# Mutating a minibinder against the thioesterase YigI

The target is the medium/long-chain acyl-CoA thioesterase YigI from Burkholderiales.

Target sequence: MAQLPIQNPFLEWLGVTLTDWSPGYAEMRLPVTPKLENRTNRVHGGVLCTLLDSVAGYCGLYSPPGELPLRGVTLSLTTNFIDSGAGAVLIAKGRVERKGRSIYFSRAEVWLDDALLLATAVGSFKYYQAPDPQSPRS

Starting binder sequence: SSSPFSPEEFLELIFQAFDAFFTIAEEEKGISYEELRKLYEKNKNKSDPMDVLESVWDEVDEIYERRQ

Here is the predicted structure of the unmutated complex.
Amino acid sequence: MAQLPIQNPFLEWLGVTLTDWSPGYAEMRLPVTPKLENRTNRVHGGVLCTLLDSVAGYCGLYSPPGELPLRGVTLSLTTNFIDSGAGAVLIAKGRVERKGRSIYFSRAEVWLDDALLLATAVGSFKYYQAPDPQSPRS
Amino acid sequence: SSSPFSPEEFLELIFQAFDAFFTIAEEEKGISYEELRKLYEKNKNKSDPMDVLESVWDEVDEIYERRQ
């Protein structure tokens, strides 16, 4: 099976993997390590925000194999911190809820061990096209 | 699984997207707040709030490209 492309140096450095990516949906995992936790052994809120932003963005950026990648930028992300805890793996889930011509809105959740909901977000994103060096010049 | 946005959630997201967009347009594209207000007023009566936002953004990009 082909490995799902995360293609984001920051997420790769953090240890995030893209475990499901389909039209309108993205799922990512991040093993909990001590560096991700505060001194009370709870996952840092900034880590949760990173995961929420990432899945909320990626869920609208799916492109079938062999097609040009979709790219986008975050316009807004509103996060609610629901709970905290210690555990082994963070599982982030993002879903497109509304999509226009160039803007989409997503919901996202981050779960600890797929059992404890830690945080949620709703966000807005803008599609854009990166310059393609091989595009015909006009 | 999640439900579609309620009307209230949708309007809140639209408002937040406009706020972010105006910040980006001013700070990155040099479009003044007054210019942005005029573009909004020109487009505000479109039936879909997403179309309003997208249309204003298209016009900002057009202005920015002309100024380059």

All structures and binding effects described here are computed, not measured.

## The binder's N-terminal loop and helix 3

Q: How does F5L+M50F compare with the starting design, the first baseline?

A: Predicted binding is much stronger, and this mutant becomes the baseline. In helix 3, F50 keeps methionine's contacts with target R98, K99 and G100 and adds I103 and F105. In the loop, L5 retains target E97 and F105 but gives up R98, R107 and V122. The new ring plausibly covers the hydrophobic strand surface better, though neither mutation is tested alone.

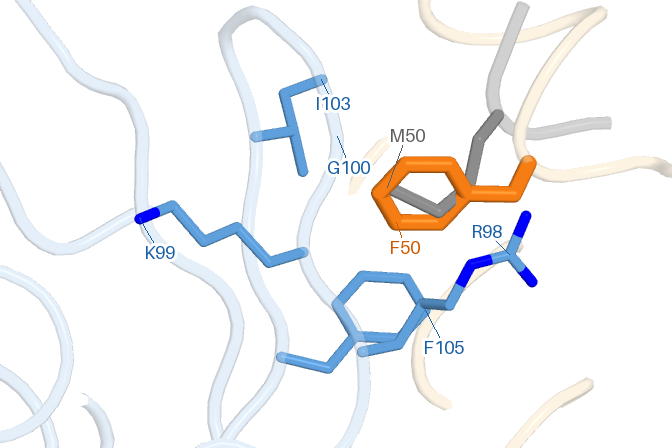
M50F beside target R98, K99, G100, I103 and F105, with the old side chain gray, the new one orange and target residues blue. The close-ups each come from a single predicted structure, whose polar contacts are dashed; some don't hold up in repeat predictions, and the text doesn't count them.

Q: What does E54T do in helix 3?

A: Predicted affinity falls sharply. E54 forms a salt bridge with target R101 and hydrogen bonds to the backbone of R101, S102 and I103. Threonine is probably too short to replace these, it lacks the charge, and the mutant cannot be placed reliably.

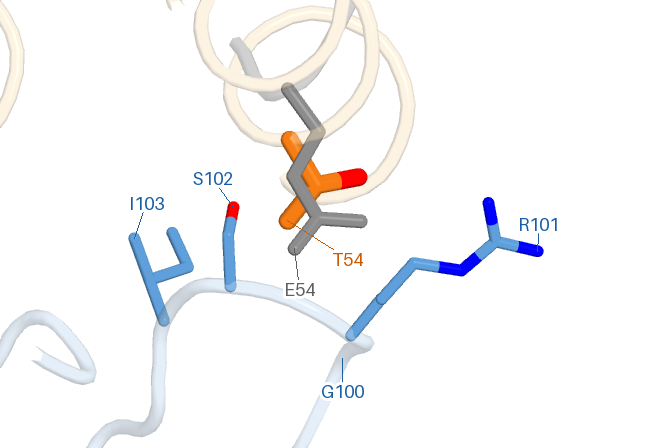
E54T with target G100, R101, S102 and I103.

Q: How does P4D+F50Y fare?

A: It is expected to be a far weaker binder, and its position is uncertain. P4 only grazes target E97 and R107, whereas F50 sits against I103 and F105. A hydroxyl may suit that site poorly, but losing the loop's rigid proline could also matter.

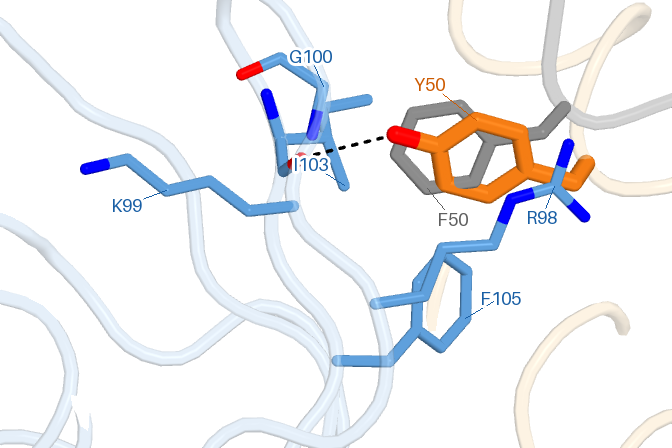
F50Y with target R98, K99, G100, I103 and F105.

Q: What happens with F50N alone?

A: Computed binding goes down steeply, leaving no trustworthy arrangement. Small, polar asparagine presumably cannot span the target surface from R98 to F105 as the ring does.

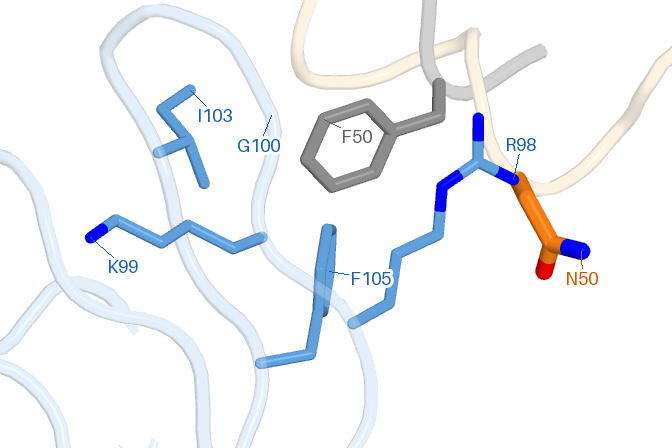
F50N beside target R98, I103 and F105.

## Helix 1, helix 3 and the binder's loops

Q: What is the effect of L13I in helix 1?

A: The modelled interface deteriorates greatly. Isoleucine still meets target F105 and V122 but trades G123 for S124, and binder W57 loses target I103. These modest shifts do not fully explain the drop; branching close to the backbone may fit poorly against the strands.

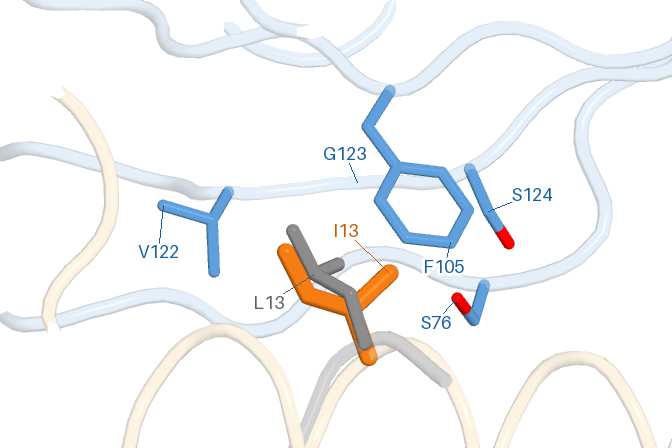
L13I with target S76, F105, V122, G123 and S124.

Q: How does F50Q compare with the baseline?

A: Predicted binding is much weaker, with no dependable placement. Glutamine is longer than asparagine but still polar, suggesting that target I103 and F105 need a nonpolar partner.

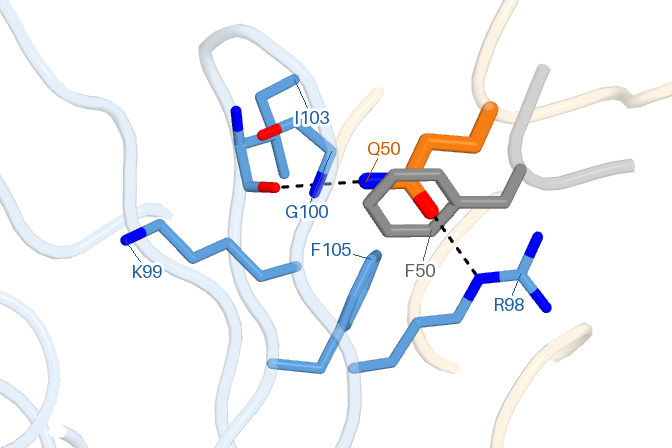
F50Q beside target R98, I103 and F105.

Q: What follows from L13R+F50N?

A: Predicted affinity falls a long way, and the complex is unresolved. Arginine brings a charge to where L13 meets target F105 and V122. F50N causes a large drop alone, however, so the cost of L13R is unknown.

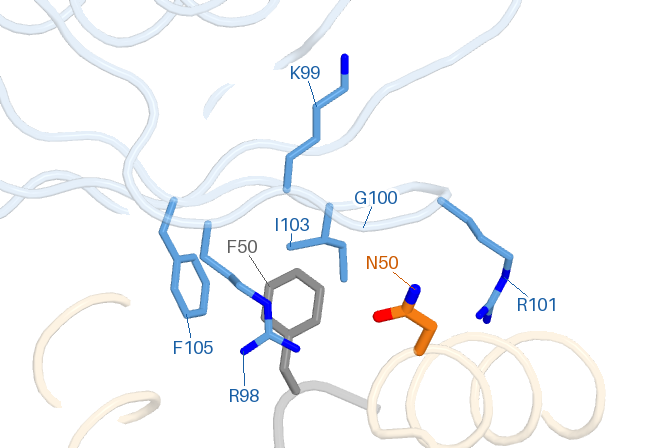
F50N, laid onto the baseline's pose, near target R98, R101, I103 and F105.

Q: What does D48N do in the loop before helix 3?

A: Computed binding goes down markedly, and the binder has no clear position. Asparagine keeps roughly the shape of D48 but cannot form its salt bridge with target R98, which points to the negative charge as important.

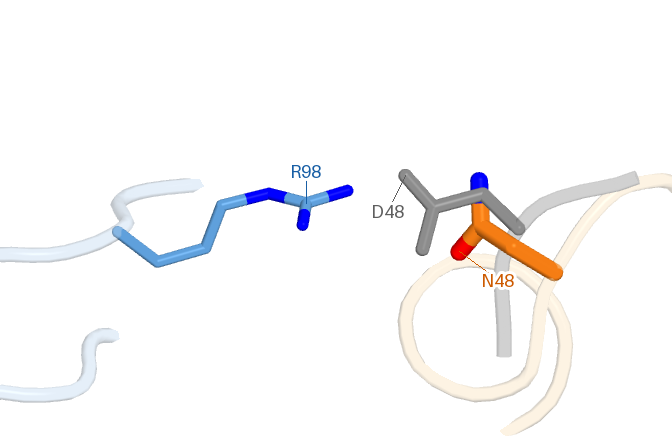
D48N with target R98.

Q: How does L5E+W57Q, in the N-terminal loop and helix 3, turn out?

A: This mutant is expected to bind far more weakly. In the baseline, L5 rests on target E97 and F105, and W57 on L75, I103 and K126. Glutamate may repel E97, and glutamine offers less nonpolar surface, but no reliable structure emerges and either could be responsible.

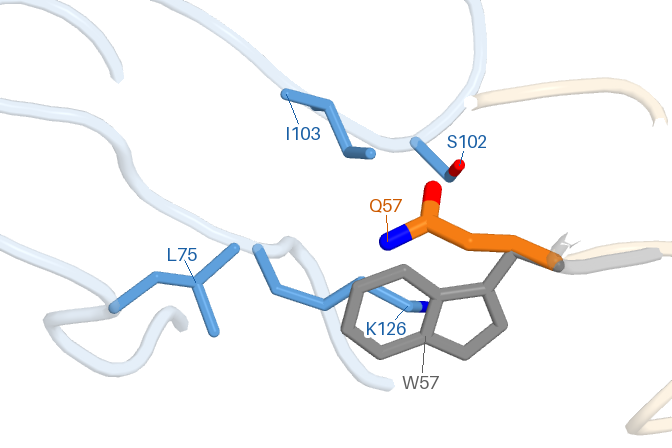
W57Q, laid onto the baseline's pose, with target L75, S102, I103 and K126.

Q: What about I24V+E54Q, in helices 1 and 3?

A: Predicted binding is far weaker, and the docking is uncertain. I24 only brushes target L75, so suspicion falls on removing the charge that pairs E54 with target R101, although this mutant does not isolate it.

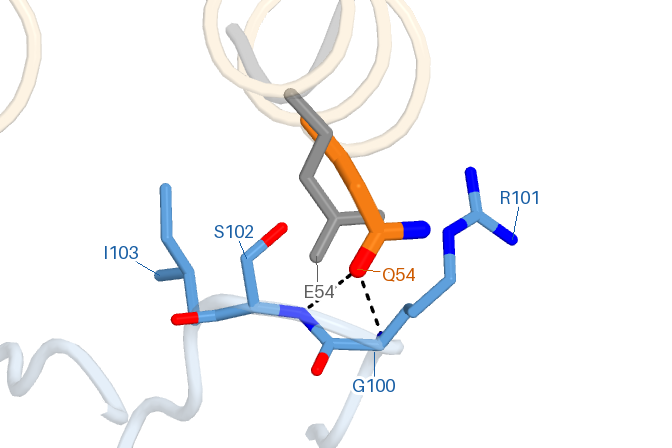
E54Q with target G100, R101, S102 and I103.

Q: What does P4S+L13E do?

A: Predicted affinity falls steeply, without a settled binding mode. Burying glutamate where L13 meets target F105, V122 and G123 would probably be costly. P4 has little target contact, but serine might loosen the loop.

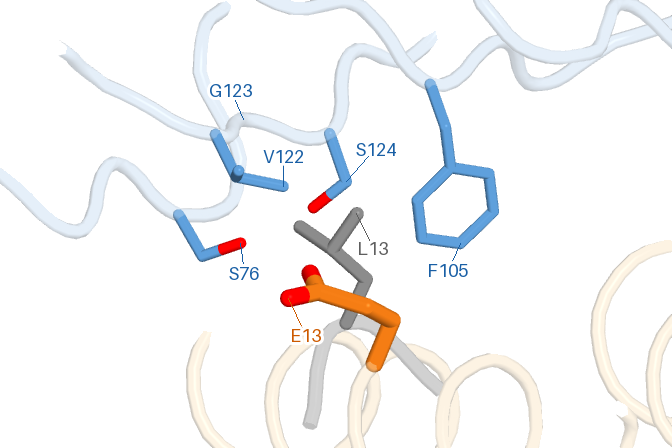
L13E near target F105, V122, G123 and S124.

Q: How does L5H+D58E fare?

A: Computed binding goes down heavily, and the new contacts cannot be read with confidence. Histidine is more polar than the leucine beside target F105. In helix 3, glutamate keeps the charge of D58, but its extra length could disturb the salt bridge to target R101.

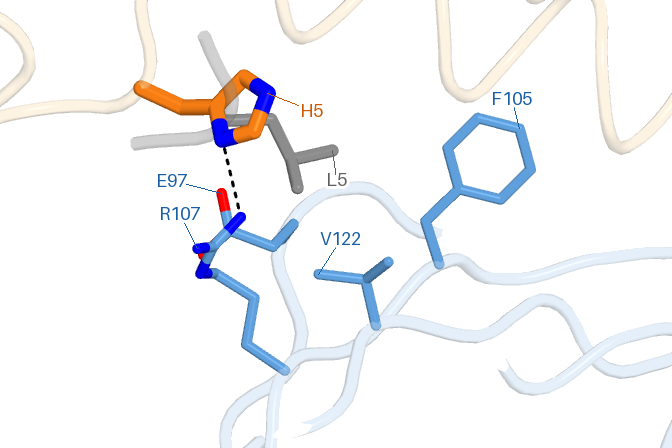
L5H with target E97, F105, R107 and V122.

Q: What is the result of L5Q+E54Q?

A: A much weaker binder is expected, with no well-defined placement. The pair puts a polar amide beside target F105 and removes a charge facing R101. Both mutants containing E54Q fare badly, as does E54T, consistent with a need for glutamate, though L5Q may contribute.

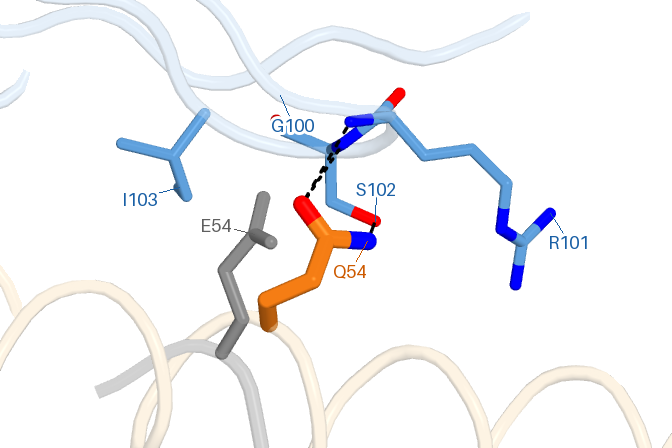
E54Q beside target G100 through I103.

Q: What happens with L5Y+F50W?

A: Predicted binding weakens greatly, and no convincing complex forms. L5 and F50 both touch target F105, so enlarging them together may crowd that surface. Their separate effects are unknown.

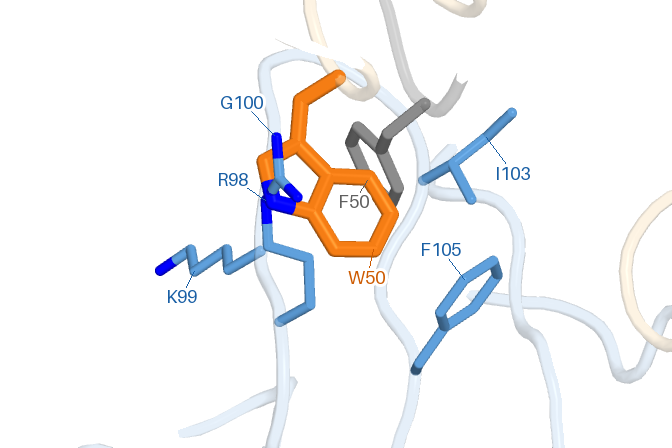
F50W, laid onto the baseline's pose, near target R98, I103 and F105.

## Along the target's strands

Q: How does I14V+D61E, in helices 1 and 3, compare with the baseline?

A: The modelled interface improves, and both mutations join the baseline. V14 touches target F105 as isoleucine does, while neither acid at binder position 61 makes a lasting target contact. Elsewhere, binder F21 gains target I103, I24 gains K126 and L53 gains F105. Binder E54 stops resting against I103, and W57 leaves L75 and I103. The helices may be settling differently, but neither mutation can be credited alone.

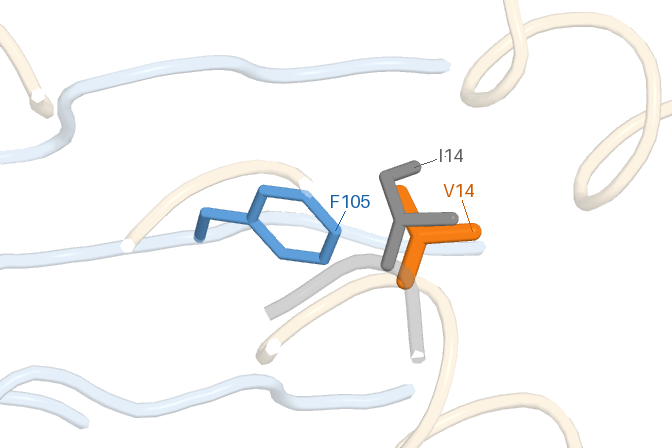
I14V with target F105.

Q: What does L5A do in the N-terminal loop?

A: Predicted affinity falls sharply, and the binder's position becomes unclear. In this baseline, L5 lies against target E97, F105 and V122. Alanine is nonpolar but probably too small to fill that space.

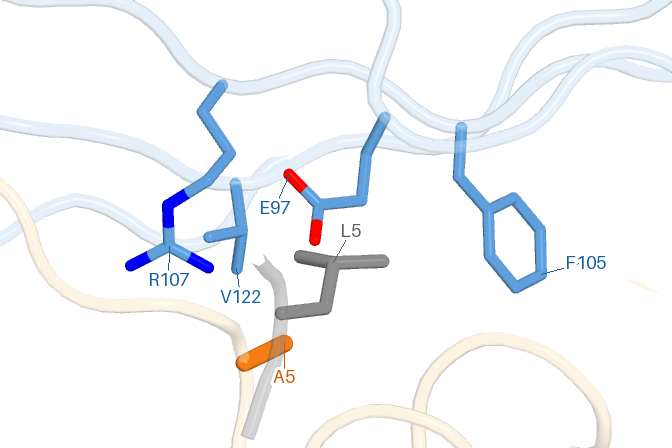
L5A with target E97, F105, R107 and V122.

Q: What is the effect of F21L in helix 1?

A: Computed binding goes up, and the mutation is carried into the baseline. F21 contacts only target I103, whereas L21 reaches L75, I103 and K126; binder I24 loses K126. The smaller, branched side chain may nestle between these residues better than a flat ring.

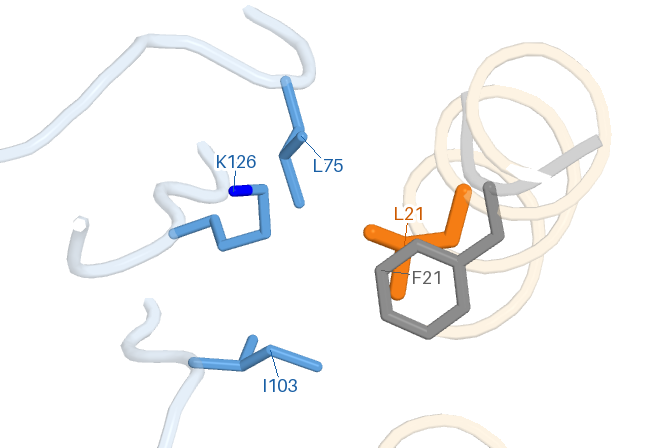
F21L with target L75, I103 and K126.

Q: How does E9F, also in helix 1, fare?

A: Predicted binding is weaker, so the baseline stands. The salt bridge from E9 to target R107 disappears, and phenylalanine finds no stable partner. Binder P4 also loses its backbone hydrogen bond to R107, L5 loses target F105 and L13 loses V122, suggesting that the charge pair helps position this end of the binder.

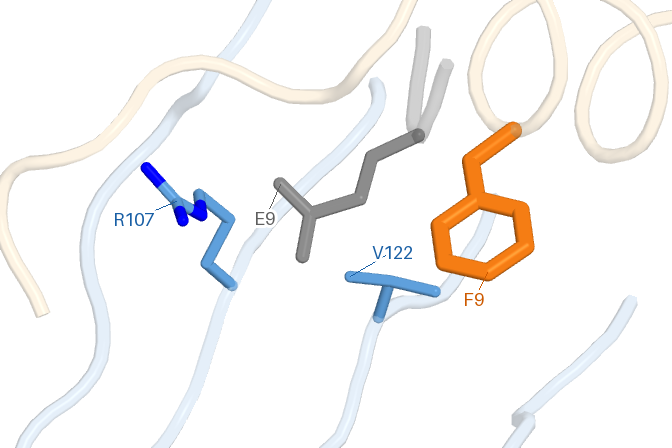
E9F with target R107 and V122.

## The whole interface

The best design overall carries F5L+I14V+F21L+M50F+D61E. Its predicted binding is much stronger than the starting design's, and its interface is modelled with confidence.

Final binder sequence: SSSPLSPEEFLELVFQAFDALFTIAEEEKGISYEELRKLYEKNKNKSDPFDVLESVWDEVEEIYERRQ

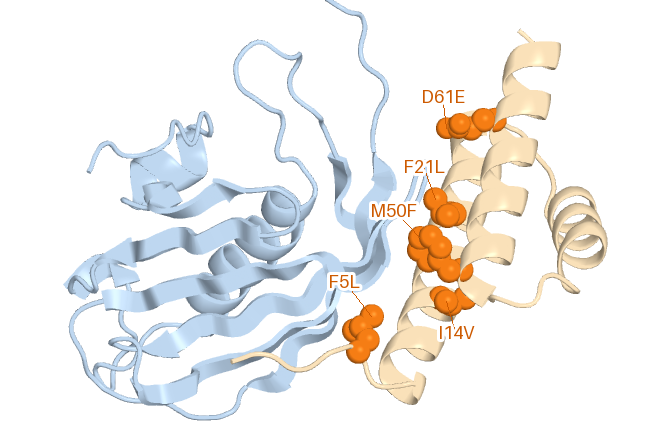
The final complex, with the target pale blue, the binder pale orange and side chains that differ from the start as orange spheres.

The predictions favor closely fitted nonpolar side chains over the target's strands. Binder L5, F10, L13, V14, F50 and L53 surround target F105, while A20, L21 and W57 together cover L75, I103 and K126. Shape appears to matter as much as hydrophobicity: the favored choices are phenylalanine at 50, leucine over isoleucine at 13, leucine over phenylalanine at 21, and leucine over alanine at 5.

Around that patch, they favor binder acids facing target arginines: E9 with R107, D48 and D51 with R98, and D58 with R101. Binder E54 hydrogen bonds to the target backbone from R101 to I103, and Q16 to target S76 and T78.

The predictions argue against removing the acids at binder positions 9, 48 and 54, and against polar amides at 50. Polar or charged residues at 5, 13 and 57 and bulkier rings at 50 also look unfavorable, although that evidence comes only from paired mutations.